# Fitting an antibody Fv to a UPF0033 domain

How does an antibody cover greasy side chains when charges of both signs sit among them? That was the problem posed by this site on a UPF0033 domain-containing protein from Alphaproteobacteria, where strands carrying leucine, valine and aspartate lay beside a basic helix. All structures and changes in binding here were predicted by computer, and none was measured.

Target: MENTPNGLLDAQGLKCPLPVLRARKSIRSIEIGAMLTVLATDPAAPDDFKAFCDQAGHELISSKDVDGVITITLRRGR

Starting Fv: VH: EVQLVESGGGVVQPGRSLRLSCAASGFKLSRRSMHWVRQAPGKGPEWVAVIFGLVDILHSADSVKGRFTISRDNSFNTLYLQMNSLGPEDTAVYYCARDHGRPRGRDRDRSRMFWGQGTLVTVSS VL: QSVLTQPPSVSGAPGQRVTISCTGSSSDTDDGDNMHWYQQLPGRAPKLLIFDYSKRPSGVPDRFSGSKSGTSASLAITGLQTEDEAYYYCQSWDIFNLRMVFGGGTKVTVL

Predicted structure:
């Protein structure tokens, strides 16, 4: 099974607010209803993305931390 | 002590498939982002695909998307590139490469590379 | 989509200084120090020469140096030697398009 998401942003190593700022740009390049996967390492990223999704009208699907690499999945709502 | 040894290259006809292998020693493949990069004769390098360390997320260049699949086998500490529907434009030396950064370290976000020696793939009738 | 532009060739006599430019798009200027240089000797795999614009890995002679100026990076080779005859590539990581981008390469010829 190929693990290739609809949209992908590699924000590892970036600190707040950069992951969300980059995601705001990246999410506009995928269709409404499609998913963006974000790789992050800033511990603040899950809370920041929940706030982003709430404010921008997107859906936070999941946030999963594997030994410091956080995979955040959101669905574009608008 | 770190080594990357590619194999599986050769001469094949258009439309055929090949699987490249990259045997790694001196580090655990599962913990590092790993790449395939190719270089056509007389040209600069062209990035092909990545598998990210610690997570099994894959990404490939548009030029090979749907035809090439990167994977790894942690039991044999080996990286693979499955290449389907090969055409003449895929003729190149294929290198596997380790991202020097760790998944969470400063160096990871800079994506600099340690390269293997390469294996030649020639697509020709 | 980023493009890294390098001159196709430069030349110098032994002992001279040569420089190689690498010009990228403005879209990748905010990603920190992510421009790298590789040396590729004939018949060999590329080898990391300079990272993060100007940092030199252990084992690379100090006659190789790198710098940043605006949207451009520069590699300098001082005290040019015959063994420096090679291709030199710049490289960056484009986080928006999620791909690694290489320059087309510069052949350094030692006269």
């Amino acid at each position: 099974m190929e693990n290739t998401p609809n949209g992908l942003l590699d924000a590892q190593g970036l600190k707040c607010p950069l992951p969300v700022l980059r995601a705001r740009k990246s999410i506009r390049s995928i269709e409404i209803g499609a998913m963006l996967t974000v790789l992050a390492t800033d511990p603040a990223a899950p809370d920041d993305f929940k706030a982003f999704c709430d404010q921008a009208g997107h859906e936070l699907i999941s946030s999963k931390d594997v030994d410091g690499v956080i995979t955040i999945t959101l669905r574009r709502g608008r | 002590e770190v080594q990357l040894v590619e194999s599986g290259g050769g001469v094949v006809q258009p439309g055929r498939s090949l699987r490249l292998s990259c045997a790694a020693s001196g580090f655990k493949l599962s913990r590092r982002s790993m790449h395939w990069v190719r270089q056509a004769p007389g040209k600069g390098p062209e990035w092909v695909a990545v598998i990210f360390g610690l997570v099994d997320i894959l990404h490939s260049a548009d030029s090979v998307k749907g035809r090439f699949t990167i994977s790894r086998d942690n039991s044999f500490n080996t990286l693979y590139l499955q290449m389907n529907s090969l055409g003449p434009e895929d003729t190149a030396v294929y290198y596997c490469a380790r991202d020097h950064g760790r998944p969470r370290g400063r160096d990871r976000d800079r994506s600099r590379m340690f390269w293997g020696q390469g294996t030649l793939v020639t697509v020709s009738s | 989509q980023s493009v890294l532009t390098q001159p196709p060739s430069v030349s110098g006599a032994p002992g001279q200084r040569v420089t190689i430019s690498c010009t990228g798009s403005s879209s990748d200027t905010d990603d920190g120090d992510n421009m790298h240089w590789y040396q590729q000797l004939p018949g060999r795999a590329p080898k990391l020469l300079i990272f993060d614009y100007s940092k030199r890995p252990s084992g690379v002679p100090d006659r190789f140096s790198g710098s940043k100026s605006g949207t451009s990076a520069s590699l300098a080779i001082t005290g040019l030697q015959t063994e420096d005859e090679a291709y030199y590539y710049c490289q960056s990581w484009d986080i928006f398009n999620l791909r690694m981008v290489f320059g087309g390469g510069t052949k350094v010829t030692v006269l």

Numbering is sequential along each chain. Antibody residues are labelled heavy or light, and all others are the target's. The parent is the best design so far.

Initially, heavy CDR-H2 lay against Leu8, Asp10, Leu39 and Val69, while light CDR-L3 reached Leu8, Arg22 and Lys25. Salt bridges joined heavy Arg31 to Asp67 and light Asp31 to Arg22.

## Candidate 1

Heavy phenylalanine 52 to tyrosine, with light aspartate 33 to glutamate, asparagine 97 to leucine and leucine 98 to threonine, ranked far better than the start. Heavy Tyr52 kept the ring's packing on Leu8, Asp10 and Leu39 and added a hydrogen bond to Asp10. Light Leu97 made new contacts with Leu9, Asp10 and Arg22, and light Thr98 extended its position's reach from Leu8 to Leu9 and Asp10. Fuller coverage of this strand probably helped, although heavy Asp99 now sat near the like-charged Asp10. This became the parent.

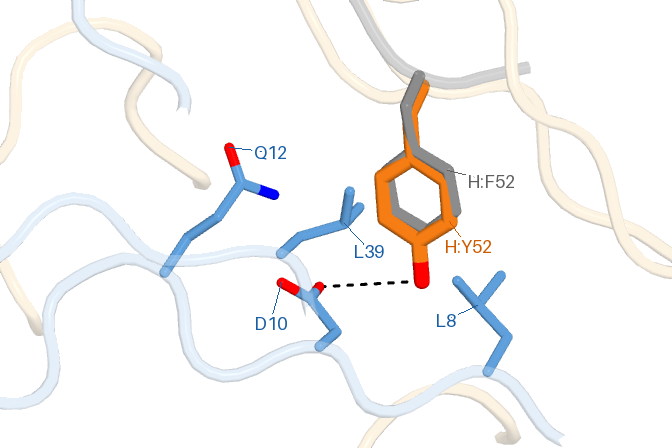
Heavy phenylalanine 52 to tyrosine beside Leu8, Asp10 and Leu39, with the old side chain gray, the new one orange and target residues blue. Dashes in these pictures mark polar contacts in a single prediction; the text follows the consensus of the predictions, so the two can differ.

## Candidate 2

With heavy arginine 31 to glutamate, heavy valine 55 to tyrosine and light aspartate 31 to tyrosine, the modelled interaction got much weaker. Heavy Tyr55 traded Val69 for Val66. The likelier cost was two lost salt bridges: heavy Arg31 to Asp67, and light Asp31 to its partner in this parent, Lys25.

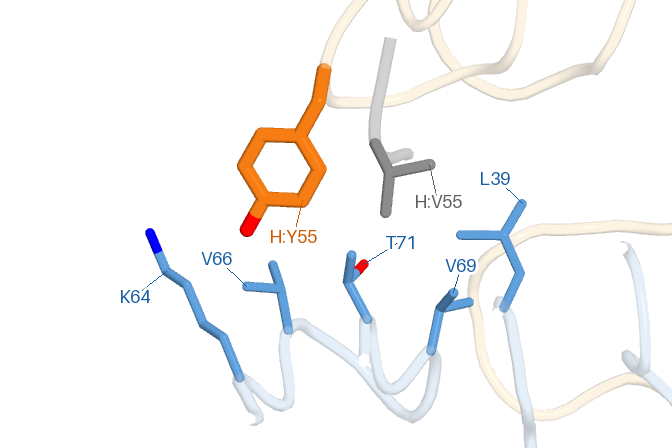
Heavy valine 55 to tyrosine near Val66 and Val69.

## Candidate 3

Heavy histidine 59 to isoleucine, plus light aspartate 30 to glutamate and leucine 97 to phenylalanine, ranked about level with the parent, which was retained. Heavy position 59 still touched Leu8, and light position 30 stayed unengaged. Light Phe97 kept only Arg22, but new packing elsewhere, including heavy Val55 on Leu39, may have compensated.

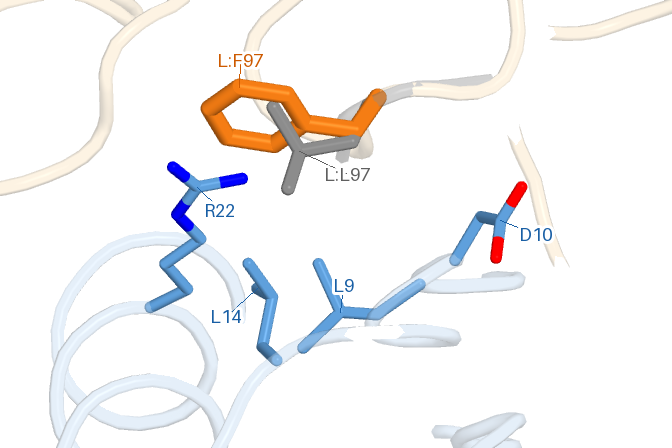
Light leucine 97 to phenylalanine near Leu9, Asp10 and Arg22.

## Candidate 4

Heavy arginine 102 to asparagine and arginine 104 to tyrosine, with light isoleucine 95 and phenylalanine 96 both to leucine, underperformed badly in silico. No reliable complex emerged. In the parent, heavy Arg104 paired with Asp67, and light Phe96 nestled among Leu8, Leu9, Ser26, Ile30 and Leu36. Disturbing either could have mattered.

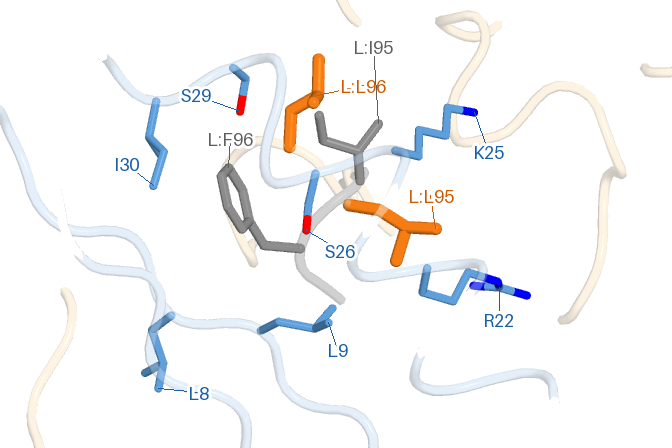
Light isoleucine 95 and phenylalanine 96 to leucine, overlaid on the parent's pose near Leu8, Leu9, Ser26 and Ile30.

## Candidate 5

Heavy arginine 102 to glycine, proline 103 to valine and glycine 105 to lysine, plus light threonine 29 to serine, left the modelled interaction essentially unchanged. The old residues only grazed the target and the new ones made no lasting contact, so little was apparently at stake. The parent stayed.

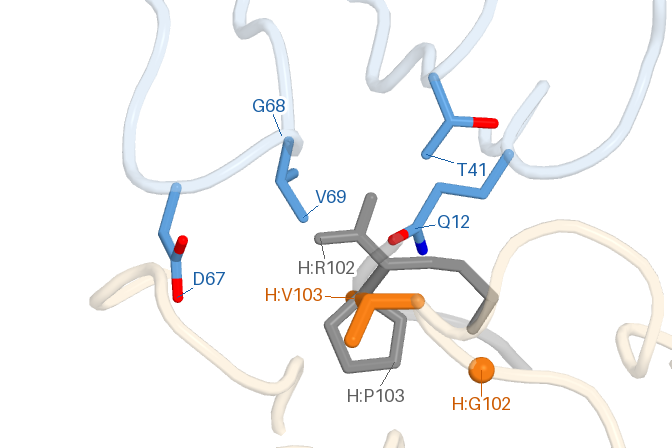
Heavy arginine 102 to glycine and proline 103 to valine near Gln12, Thr41 and Val69.

## Candidate 6

Heavy leucine 54 to lysine, heavy isoleucine 57 to threonine and light phenylalanine 96 to tyrosine gave what was expected to be a much weaker binder. Heavy Lys54 gained a hydrogen bond to the Asp67 backbone, and heavy Thr57 still met Leu8. Light Tyr96, however, lost Leu9, Ile30 and Leu36, suggesting that a hydroxyl fitted poorly in that hydrophobic patch.

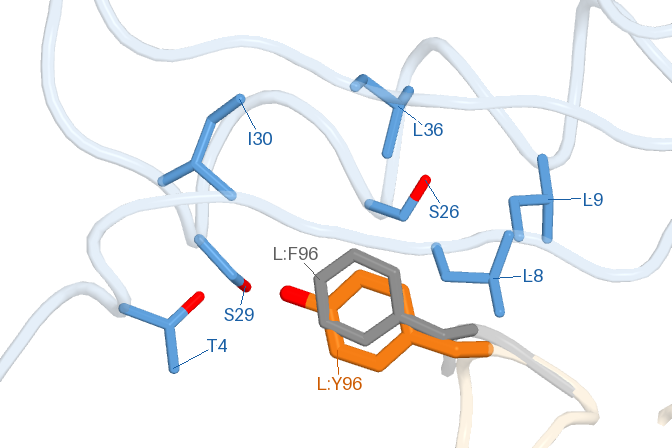
Light phenylalanine 96 to tyrosine among Leu8, Leu9, Ile30 and Leu36.

## Candidate 7

Heavy arginine 31 to phenylalanine, heavy tyrosine 52 to arginine and light aspartate 30 to asparagine ranked far worse. The placement was too uncertain to read contacts from. The heavy substitutions removed both a charged partner for Asp67 and the ring covering Leu8 and Leu39, plausibly explaining the drop.

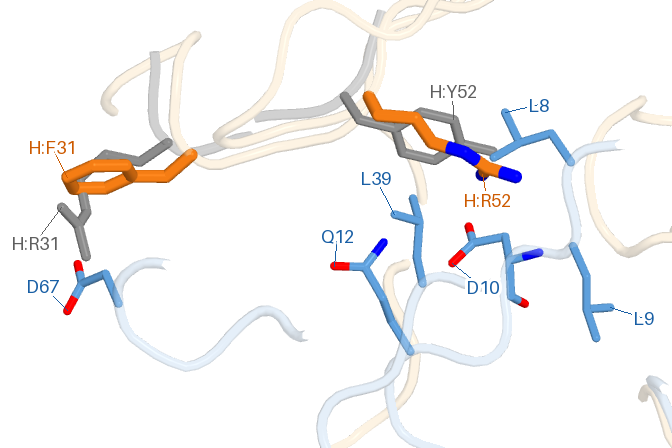
Heavy tyrosine 52 to arginine and arginine 31 to phenylalanine, overlaid on the parent's pose near Leu8, Asp10, Leu39 and Asp67.

## Candidate 8

Three heavy substitutions, leucine 54 to proline, aspartate 99 to arginine and arginine 102 to leucine, outperformed the parent in silico. In CDR-H3, heavy Arg99 turned the repulsion with Asp10 into a salt bridge, an appealing but unisolated explanation. Heavy Pro54 added Val66 and Asp67 to the existing Val69 contact, while heavy Leu102 stayed clear. Heavy Arg110 also gained hydrogen bonds to the backbone of Asp10 and Gln12. All three substitutions were carried forward.

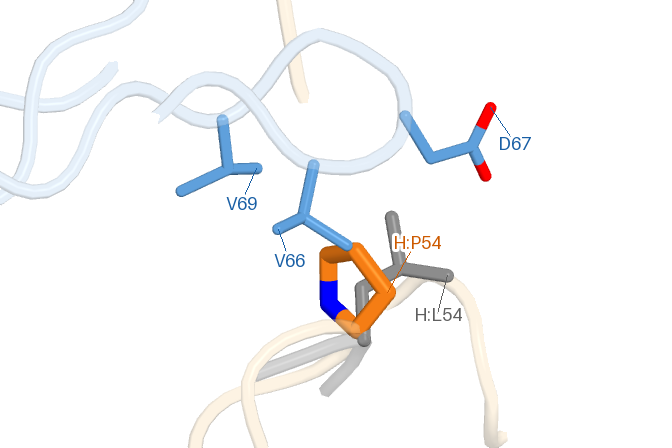
Heavy leucine 54 to proline beside Val66, Asp67 and Val69.

## Candidate 9

Heavy serine 33 to tyrosine, glycine 53 to glutamate and isoleucine 57 to leucine, with light leucine 97 to proline, ranked much worse. No dependable pose was found. Larger residues may have crowded the space near Gln12, or proline may have distorted CDR-L3 where it had met Leu9, Asp10 and Arg22.

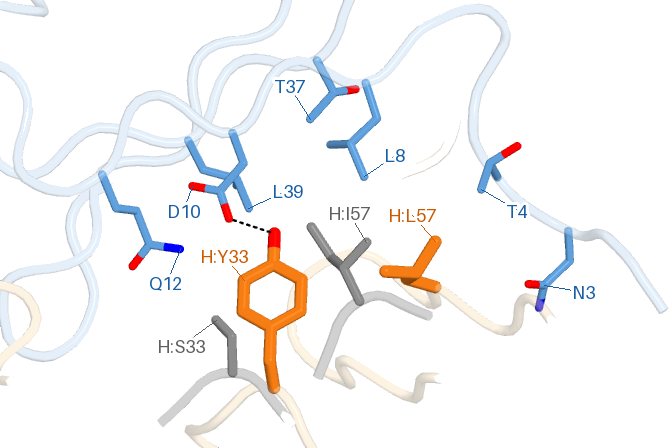
Heavy isoleucine 57 to leucine and serine 33 to tyrosine, with Leu8, Gln12 and Leu39.

## Candidate 10

The heavy substitutions tyrosine 52 to histidine, arginine 99 to leucine and proline 103 to lysine made the modelled interaction far weaker. The smaller, more polar ring of heavy His52 lost Leu8, and neutral heavy Leu99 gave up the Asp10 salt bridge. Both probably mattered more than the faint contacts lost at heavy position 103.

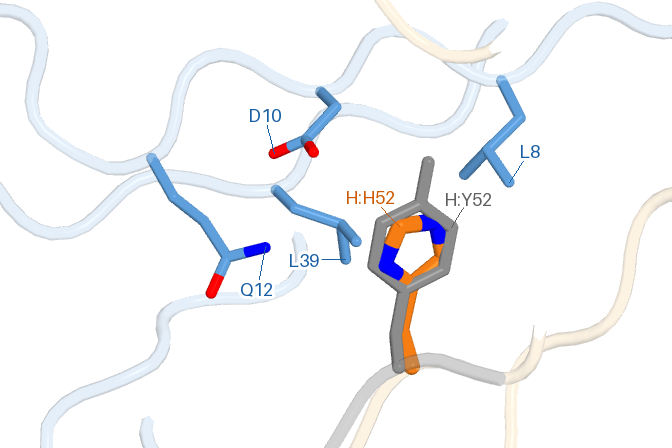
Heavy tyrosine 52 to histidine near Leu8, Asp10 and Leu39.

## Candidate 11

Heavy leucine 29 to phenylalanine, with light aspartate 30 to glutamate and tyrosine 53 to aspartate, was expected to be a stronger binder and became the parent. None of the new residues touched the target steadily, so direct contacts did not explain the gain. Heavy Tyr52 recovered its hydrogen bond to Asp10, missing in the preceding parent, perhaps through a subtle loop adjustment.

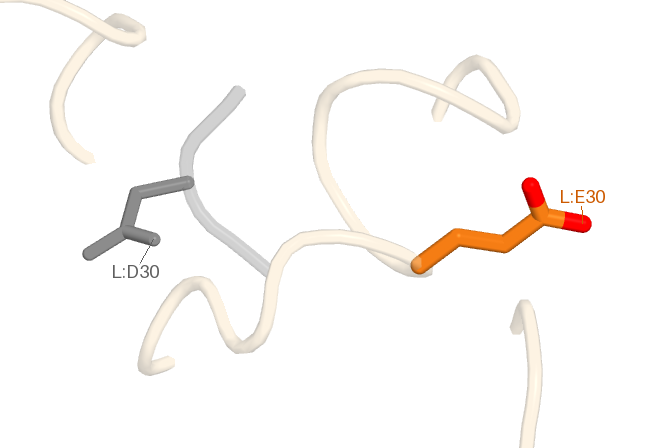
Light aspartate 30 to glutamate, with the old binder overlaid on the new pose and no target residue close enough to draw.

## Candidate 12

Heavy arginine 104 to proline, heavy arginine 108 to glycine and light isoleucine 95 to serine underperformed by a wide margin in silico. Light Ser95 still hydrogen-bonded to Arg22 but lacked isoleucine's packing on Lys25 and Ser26. Heavy position 104 moved from Thr41 to Gly68. The pose shifted and light Phe96 left Gly7, Leu8 and Leu9, a likely source of the loss.

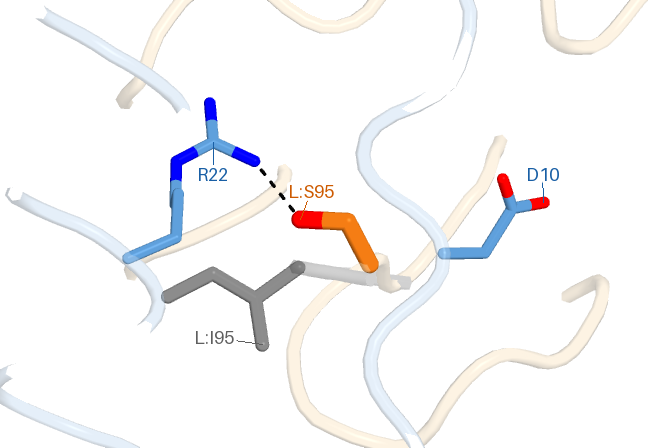
Light isoleucine 95 to serine near Asp10 and Arg22, with the old binder overlaid on the new pose.

## Candidate 13

Four heavy substitutions, tyrosine 52 to tryptophan, glycine 53 to aspartate, proline 54 to asparagine and proline 103 to leucine, ranked far worse. Heavy Trp52 preserved tyrosine's contacts, including the hydrogen bond. Heavy Asn54 lost Val66 and Val69, and heavy Val55 also left Val66, suggesting that a more polar CDR-H2 tip suited these valines poorly.

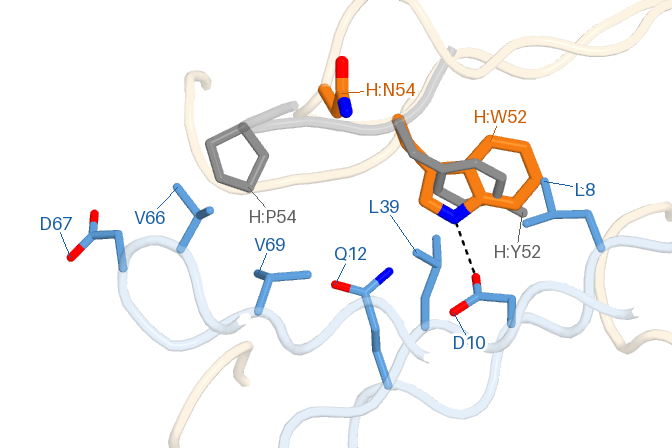
Heavy tyrosine 52 to tryptophan and proline 54 to asparagine near Asp10, Leu39, Val66 and Val69.

## Candidate 14

After heavy aspartate 107 to proline, light tryptophan 93 to phenylalanine and light isoleucine 95 to serine, the modelled interaction got much weaker. Light Ser95 merely brushed Leu9 and Arg22, losing the hydrogen bond and helix packing. The other two positions had lacked steady contacts, though they may have supported their loops.

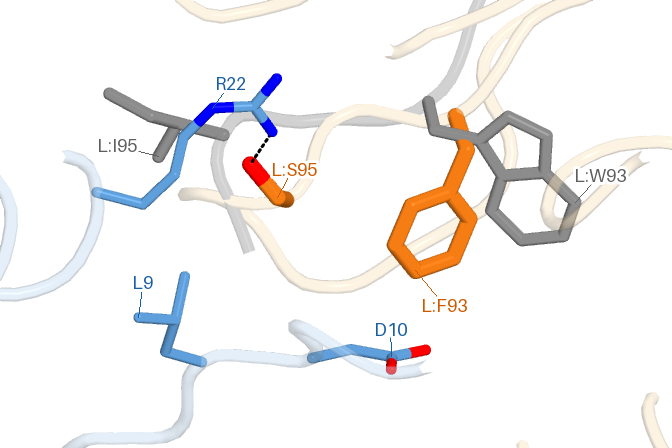
Light isoleucine 95 to serine and tryptophan 93 to phenylalanine near Leu9, Asp10 and Arg22, with the old binder overlaid on the new pose.

## Candidate 15

Heavy proline 103 to arginine, heavy serine 111 to tyrosine and light isoleucine 95 to serine produced a far weaker predicted binder. Heavy Arg103 reached Thr41 and Gly68, but the pose moved, bringing heavy Arg110 near the like-charged Arg22. Light Phe96 again lost Gly7, Leu8 and Leu9. The recurring losses implicated light Ser95, although it was never tried alone.

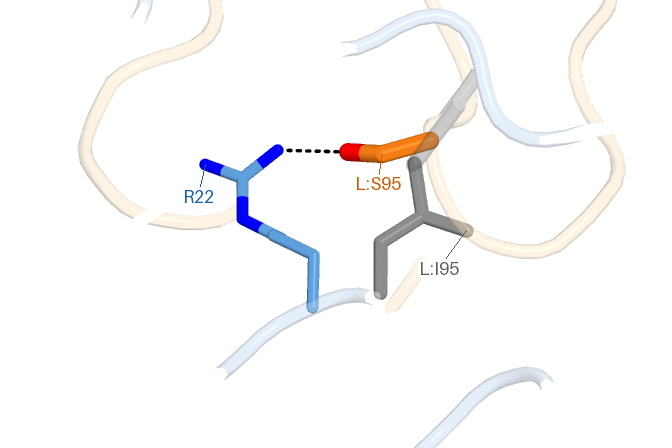
Light isoleucine 95 to serine beside Arg22, with the old binder overlaid on the new pose.

## Candidate 16

Heavy proline 54 to isoleucine, with light phenylalanine 96 to glycine and leucine 97 to asparagine, ranked worse. Heavy Ile54 kept both valine contacts. Light Gly96 retained only the backbone hydrogen bond to Asp10, and heavy Arg99 lost its salt bridge. Light Asn97 gave up Leu9 and Arg22 but hydrogen-bonded to the Asp10 backbone, which, with extra CDR-H2 packing on Leu39, may have cushioned the ring's removal.

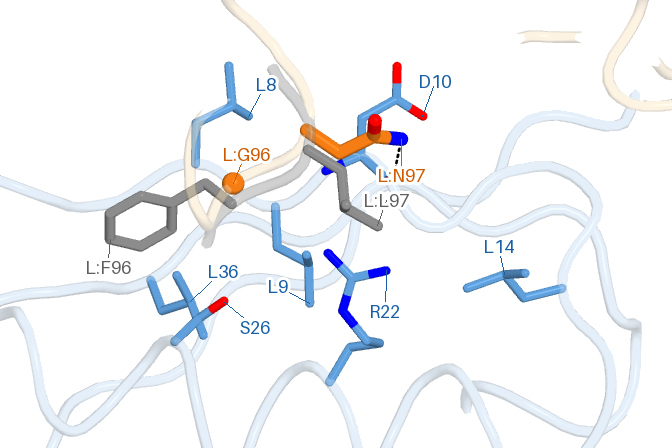
Light phenylalanine 96 to glycine and leucine 97 to asparagine near Leu8, Leu9, Asp10 and Leu36.

## Candidate 17

Heavy arginine 99 to glutamate, proline 103 to arginine and glycine 105 to asparagine, plus light leucine 97 to valine, underperformed severely in silico. Heavy Glu99 put negative charge back beside Asp10, and the shorter light Val97 hardly reached the target. A new salt bridge from light Glu30 to Arg22 apparently could not compensate.

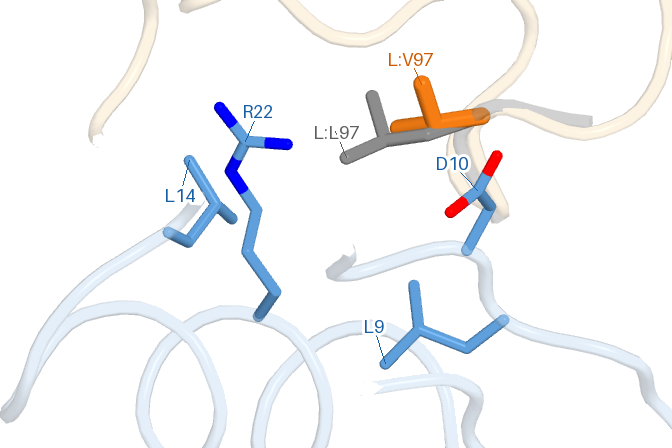
Light leucine 97 to valine near Leu9, Asp10 and Arg22.

## Candidate 18

Heavy isoleucine 57 to valine, leucine 58 to phenylalanine, histidine 59 to tyrosine and glycine 105 to serine ranked much worse. Heavy Val57 kept Leu8, and heavy Phe58 gained contacts from Met1 to Thr4, while light Phe96 lost Gly7. The contacts did not clearly explain the drop, though a possibly flexible terminus may offer little grip.

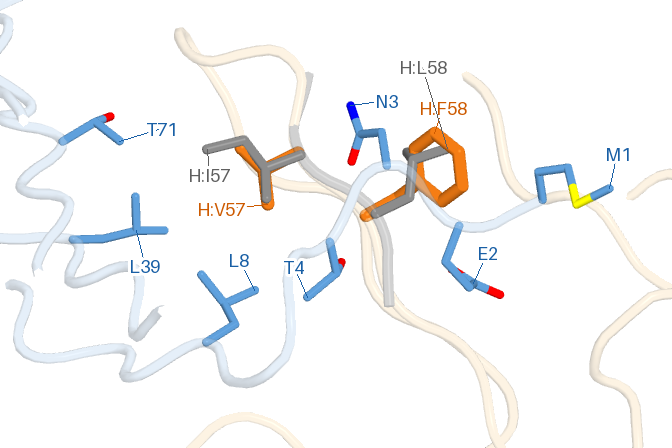
Heavy isoleucine 57 to valine and leucine 58 to phenylalanine near Met1 through Thr4 and Leu8.

## What the predictions favored

Candidate 11, which included the substitutions from candidates 1 and 8, was the best overall. It ranked far better than the start and had a confidently predicted interface.

Final Fv: VH: EVQLVESGGGVVQPGRSLRLSCAASGFKFSRRSMHWVRQAPGKGPEWVAVIYGPVDILHSADSVKGRFTISRDNSFNTLYLQMNSLGPEDTAVYYCARRHGLPRGRDRDRSRMFWGQGTLVTVSS VL: QSVLTQPPSVSGAPGQRVTISCTGSSSDTEDGENMHWYQQLPGRAPKLLIFDDSKRPSGVPDRFSGSKSGTSASLAITGLQTEDEAYYYCQSWDIFLTRMVFGGGTKVTVL

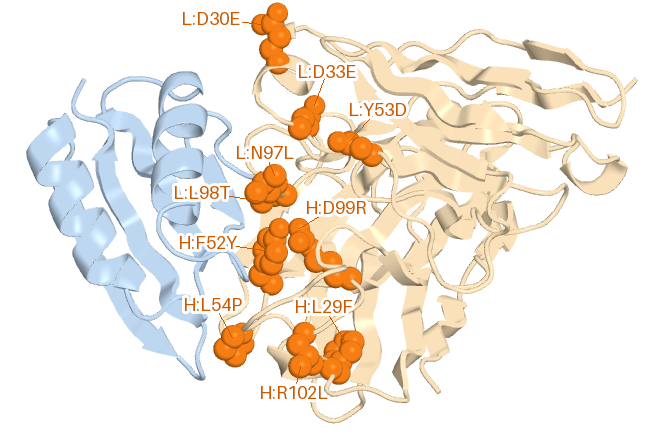
The final complex, with the target pale blue, the binder pale orange and side chains differing from the start as orange spheres.

Substitutions always came in groups, so individual preferences remained inferences. The predictions favored surrounding Asp10 with complementary partners: heavy Arg99 and Arg110 for charge, heavy Tyr52 for a hydrogen bond plus packing on Leu8 and Leu39, and the light Phe96 backbone.

Around that centre, they favored hydrophobic cover. Light Phe96 lay against Leu8, Leu9, Ile30 and Leu36, flanked by light Ile95 on the helix and light Leu97 and the small light Thr98 along the strand. Nonpolar heavy Pro54 and Val55 covered the Val66 and Val69 patch, heavy Ile57 met Leu8, and heavy Arg31 paired with Asp67 at the edge.

The things to avoid, by these predictions, were an acid facing Asp10, loss of the charged partners for Asp67 and Lys25, smaller or more polar residues at light 95 and 96, polar residues at heavy 54, and reaching for the target's N-terminus.